Antibody variants against the transcriptional regulator MntR

The target is the transcriptional regulator MntR from Caldisericota, or possibly one domain of it. Its sequence is: MQYTKSIEDYLEAIFVVREQKGYVRVKDIADLLNVKLPSVTEIIKKMQESGLIEHTPYGEIKLTEIGENVGRNVWQKHKALYEFLKDYLKVDDDTAFKEACLIEHSVSQDTIEKLKEFLKNLEEK

The site is a largely helical surface where aromatic and aliphatic side chains lie among many charged ones. The binder is an antibody Fv, and its starting sequences are: VH: QVQLVQSGAEVKKPGASVKVSCKASGYDFKLYTINWMRQAPGQGLEWMGWIHAKNGILKYADKFQGRVTFTLDTSISTAYMELSRLRSDDTAVYYCARNNWKFFEPDYWGQGTLVTVSS VL: DVVMTQSPLSLPVTLGQPASISCRSSQSLVDSVGDNELHWYLQKPGQSPQLLIYKASNRFSGVPDRFSGSGSGTDFTLKISRVEAEDVGVYYCMQTRYPSYTFGQGTKLEIK

Binder residues are marked HC for the heavy chain or LC for the light chain, and numbering runs sequentially along each chain. All structures and effects on binding described here are computed, not measured. Each mutant is built on and compared with the template, meaning the best design so far.

The first mutant changes LC Tyr54 to His, at a framework position that hydrogen bonds to target Asp87. Predicted affinity is about the same. Histidine makes the same bond, which suggests that either polar ring can serve here. The starting design remains the template.

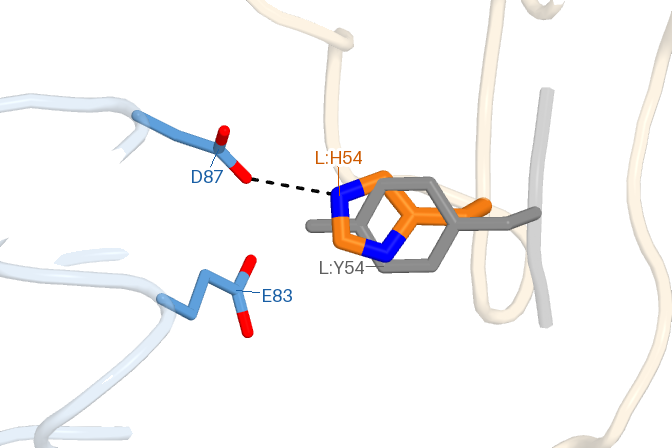
LC Tyr54 to His near target Glu83 and Asp87, with the old side chain in gray, the new one in orange and target residues in blue. Only one of the repeated predictions is pictured each time, with dashes for its possible hydrogen bonds; the description keeps to bonds found in a majority of the models.

HC Arg98 to Tyr replaces a CDR-H3 residue that forms a salt bridge with target Asp93. The substitution is predicted to impair binding severely and is dropped. The mutant cannot be placed reliably on the target, so its contacts are unknown, but losing the positive partner for the aspartate is a plausible cause.

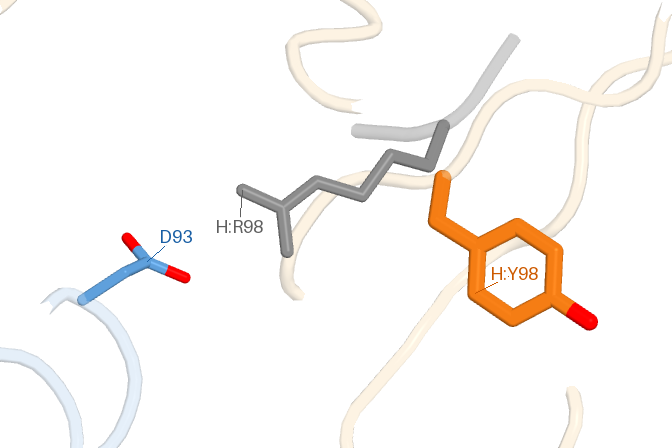
HC Arg98 to Tyr, shown with target Asp93.

The next mutant combines LC Ser32 to Asp with LC Ser57 to Arg. The first serine, in CDR-L1, hydrogen bonds to target Glu19, while the second, in CDR-L2, only grazes target Glu123. Predicted affinity falls sharply, and the template stands. No dependable model of the complex emerges. An aspartate beside target Glu19 could be repelled, although the effects of the two substitutions cannot be separated.

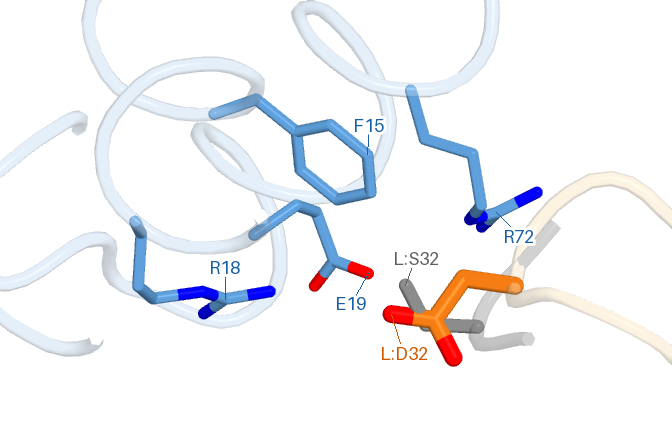
LC Ser32 to Asp, shown with target Phe15, Arg18, Glu19 and Arg72.

In CDR-H2, HC Asn55 to Ser shortens a side chain that rests against target Asp31. This is expected to help, and the mutant becomes the template. Serine rests against the same aspartate, so the contacts do not explain the gain. The smaller polar group may simply fit more easily.

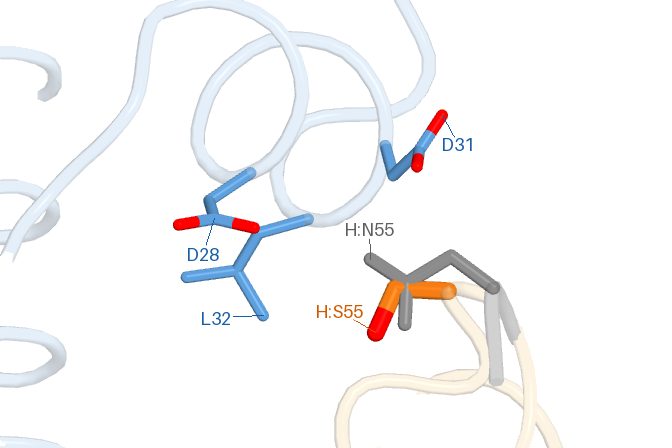
HC Asn55 to Ser beside target Asp28, Asp31 and Leu32.

LC Asn58 to Asp alters a CDR-L2 residue in marginal contact with target Glu83 and Glu123. Predicted binding hardly changes, and the substitution is not kept. The new carboxylate lies near both glutamates, and a hydrogen bond from HC Tyr32 to target Asp94 disappears. Apparently neither the like charges at this edge nor the missing bond costs much.

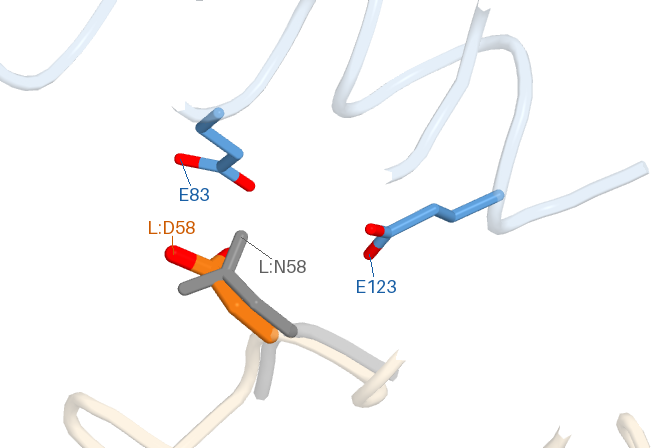
LC Asn58 to Asp near target Glu83 and Glu123.

In CDR-L3, LC Pro99 to Gln replaces a proline that brushes target Gln20. Predicted affinity stays roughly level, so the template keeps its proline. The glutamine hydrogen bonds to the backbone of target Gln20, but that bond may only repay the cost of ordering a flexible side chain and taking it out of water.

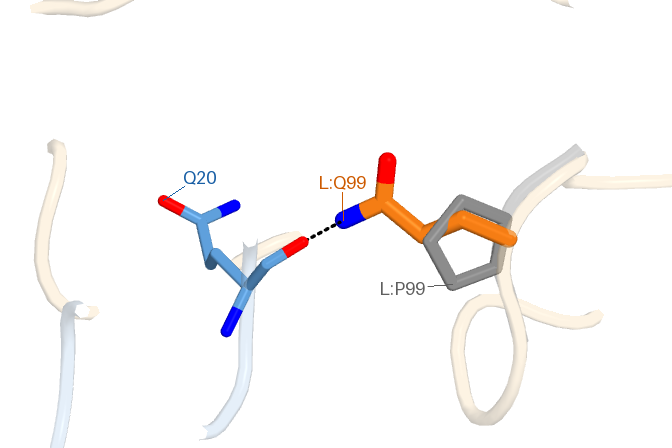
LC Pro99 to Gln beside target Gln20.

HC Leu31 to Thr changes a CDR-H1 residue that lies against target Phe97. The substitution is expected to hurt, and leucine stays. Threonine finds no lasting contact with the target, and the bond from HC Tyr32 to target Asp94 is lost. Since that bond also vanishes harmlessly with LC Asn58 to Asp, the lost hydrophobic contact with the phenyl ring is the likelier cause.

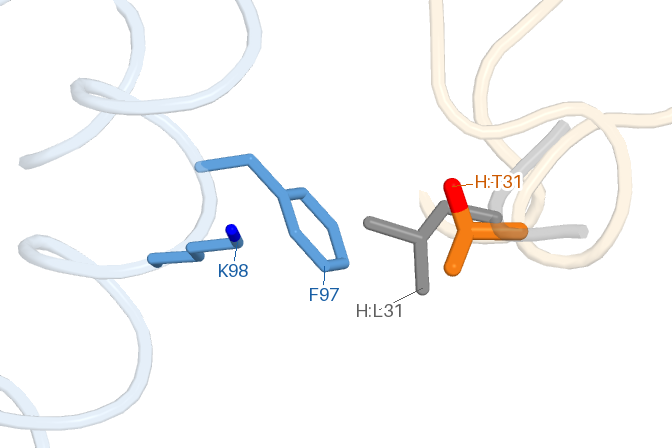
HC Leu31 to Thr, shown with target Phe97 and Lys98.

HC Asn100 to Leu concerns a CDR-H3 residue that also lies against target Phe97. Predicted affinity rises substantially, and this mutant becomes the template. Leucine contacts both Tyr82 and Phe97 of the target. Elsewhere, HC Leu31 gains contact with target Asp94, while HC Lys102 loses its hydrogen bond to target His78. A nonpolar side chain probably suits the two aromatic rings better than an amide, which must shed water to sit there.

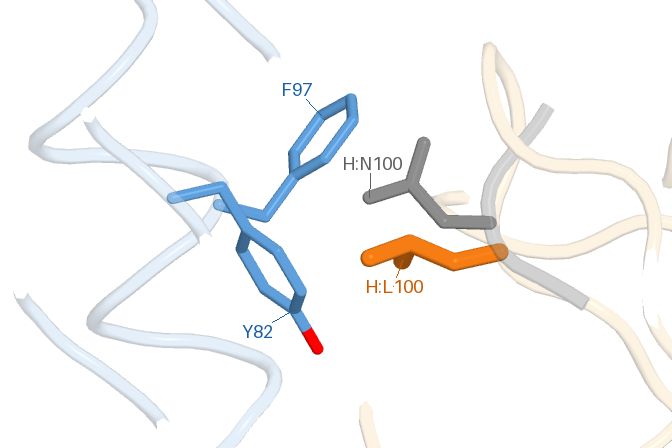
HC Asn100 to Leu beside target Tyr82 and Phe97.

HC Lys59 to Trp is paired with HC Asp107 to Asn. The lysine, in CDR-H2, just reaches target Lys21, and the aspartate, in CDR-H3, sits near the like charge of target Asp93. Together they are predicted to impair binding, and neither is kept. Tryptophan settles against target Lys21, asparagine lightly touches target Asp93, and HC Lys102 regains its bond to target His78. These contacts look favorable and leave the decline unexplained.

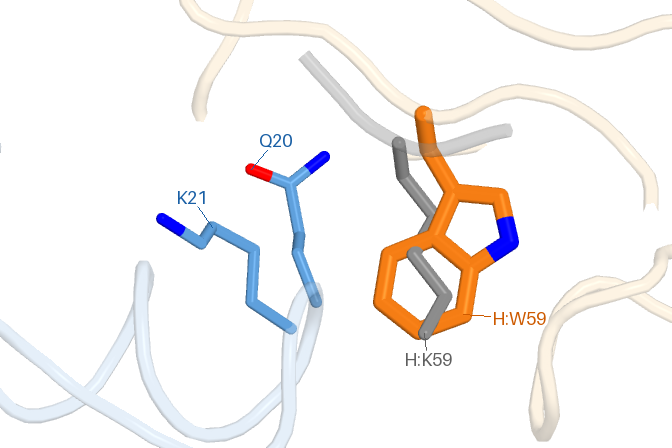
HC Lys59 to Trp near target Gln20 and Lys21.

Another double mutant takes HC Asp28 to Asn and HC Lys54 to Asn. The aspartate, in CDR-H1, makes a salt bridge with target Lys98 and a backbone hydrogen bond with target Asp94, while the lysine, in CDR-H2, leans on target Asn34. Predicted affinity falls, leaving the template unchanged. HC Asn28 only skims target Asp94, and HC Asn54 only skims target Asp31 and Asn34. HC Leu31 also loses contact with target Asp94 and Lys98, and HC Tyr32 loses its bond to that aspartate, although HC Lys102 bonds to target His78 again. Removing the salt bridge may loosen CDR-H1, but either substitution could contribute.

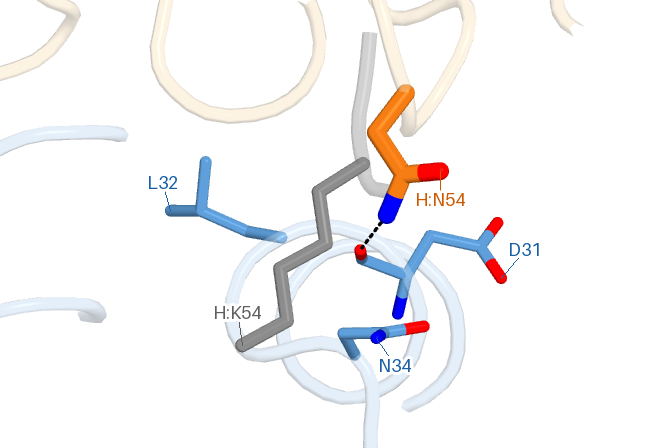
HC Lys54 to Asn, shown with target Asp31, Leu32 and Asn34.

Within CDR-H3, HC Trp101 to Asn comes together with HC Phe103 to Trp. In the template, the tryptophan covers target Val16 and Leu32, and the phenylalanine lies against target His78, Lys79 and Tyr82. The pair is expected to hurt greatly and is set aside. HC Asn101 has only a faint contact with target Phe97, whereas HC Trp103 keeps the phenylalanine's partners and adds that ring. HC Lys102 recovers its bond to target His78 but loses its salt bridge with target Glu104. Uncovering the hydrophobic patch is a likely cause, though the larger ring at HC position 103 may also disturb the loop.

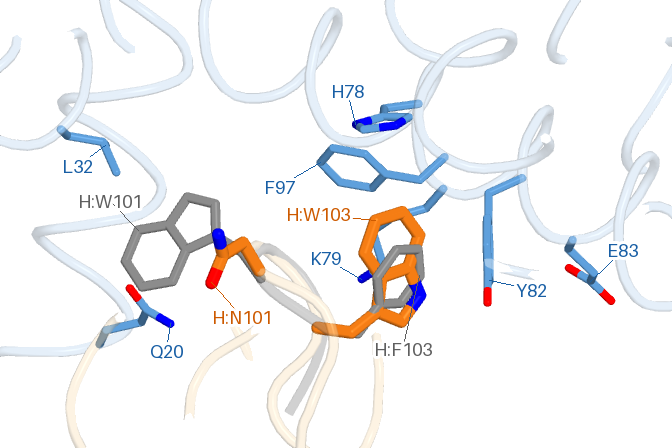
HC Trp101 to Asn and HC Phe103 to Trp among target residues including Leu32, His78, Lys79, Tyr82 and Phe97.

HC Thr33 to Asn, in CDR-H1, is combined with HC Glu105 to Tyr, in CDR-H3. Neither original residue has a consistent contact with the target. The mutant is predicted to improve binding and becomes the template. The asparagine just reaches target Gln20, and the tyrosine has no persistent partner, so direct contacts do not account for the result. Loop shape or the removal of a negative charge might matter, but neither substitution can be credited alone.

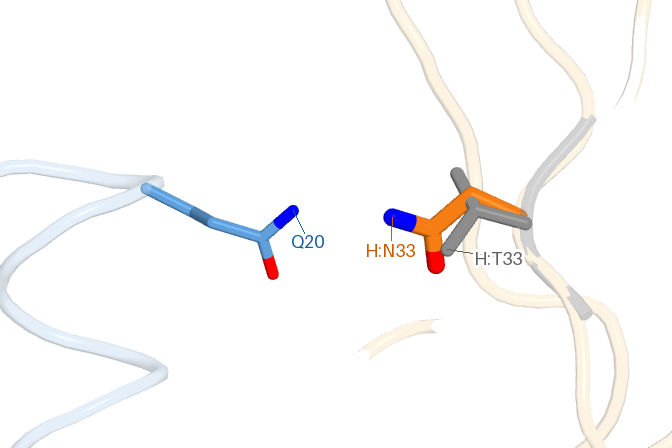
HC Thr33 to Asn near target Gln20.

HC Ile57 to Arg replaces a CDR-H2 residue nestled against target Lys21 and Asp28. Predicted affinity falls steeply, and isoleucine is retained. Arginine forms a salt bridge with target Asp28 and a hydrogen bond to target Gln20, but brings its charge close to target Lys21. Contacts also disappear between HC His52 and target Leu32, HC Trp101 and target Ala13, and LC Val33 and target Lys79. The long, charged side chain seems to unsettle the wider interface by more than its new bonds repay.

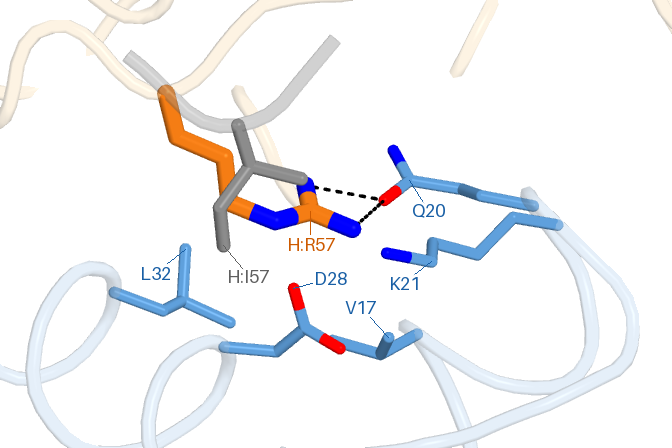
HC Ile57 to Arg among target Val17, Gln20, Lys21, Asp28 and Leu32.

LC Pro99 to Leu revisits the CDR-L3 proline, which now brushes target Glu19 and Gln20. This substitution is expected to hurt and is not adopted. Leucine makes only glancing contact with target Gln20 and Lys21, and HC Ile57 loses its contact with that lysine. Because glutamine is tolerated here, the trouble probably lies in leucine's branched, nonpolar shape in polar surroundings more than in the loss of proline.

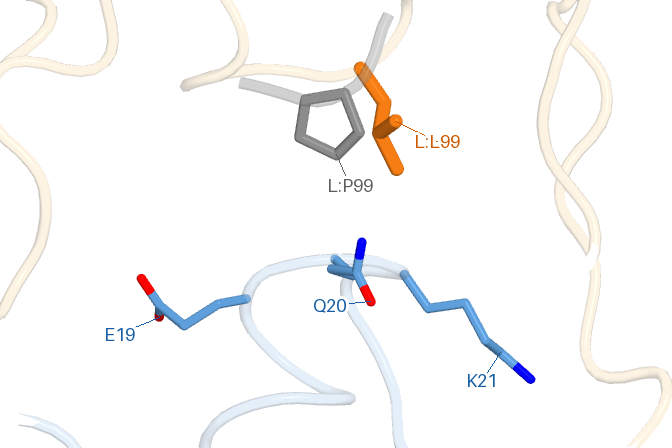
LC Pro99 to Leu near target Glu19, Gln20 and Lys21.

The best design overall carries HC Thr33 to Asn, HC Asn55 to Ser, HC Asn100 to Leu and HC Glu105 to Tyr, with the light chain unchanged. It is predicted to bind far better than the starting design, and its interface is modelled with confidence. Its sequences are: VH: QVQLVQSGAEVKKPGASVKVSCKASGYDFKLYNINWMRQAPGQGLEWMGWIHAKSGILKYADKFQGRVTFTLDTSISTAYMELSRLRSDDTAVYYCARNLWKFFYPDYWGQGTLVTVSS VL: DVVMTQSPLSLPVTLGQPASISCRSSQSLVDSVGDNELHWYLQKPGQSPQLLIYKASNRFSGVPDRFSGSGSGTDFTLKISRVEAEDVGVYYCMQTRYPSYTFGQGTKLEIK

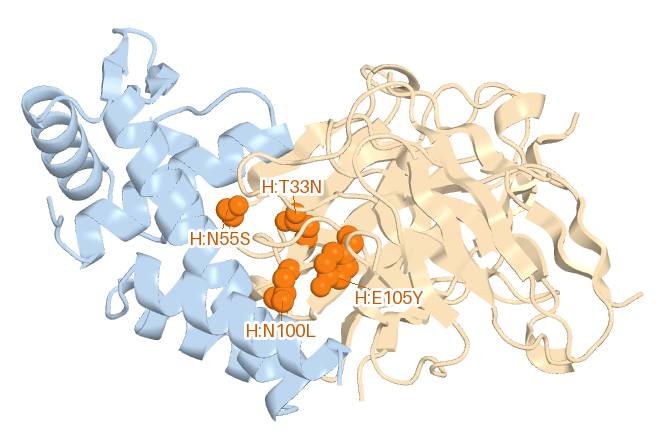
The whole final complex, with the target in pale blue, the binder in pale orange and the side chains that differ from the start as orange spheres.

Against this target, the predictions favor a hydrophobic core built mainly from CDR-H3. The clearest preferences are for leucine at HC position 100, against target Tyr82 and Phe97, and at HC position 31, also against that phenylalanine. HC Trp101 and HC Phe103 appear worth keeping, though they are tested only together. In CDR-H2, a small serine is favored at HC position 55 and isoleucine at HC position 57. HC Asn33 and HC Tyr105 are favored as a pair, for unclear reasons.

Around that core, the models favor matched charges, most clearly HC Arg98 with target Asp93. HC Asp28 pairs with target Lys98, HC Lys102 with target Glu12 and Glu104, and acidic CDR-L1 residues with target Lys79, although none of these is tested alone. The predictions argue against breaking such pairs, making the core residues small and polar, and placing arginine at HC position 57 or leucine at LC position 99. More tentatively, they argue against an acid facing target Glu19. An added hydrogen bond or salt bridge does not by itself raise predicted affinity, especially when existing packing is lost.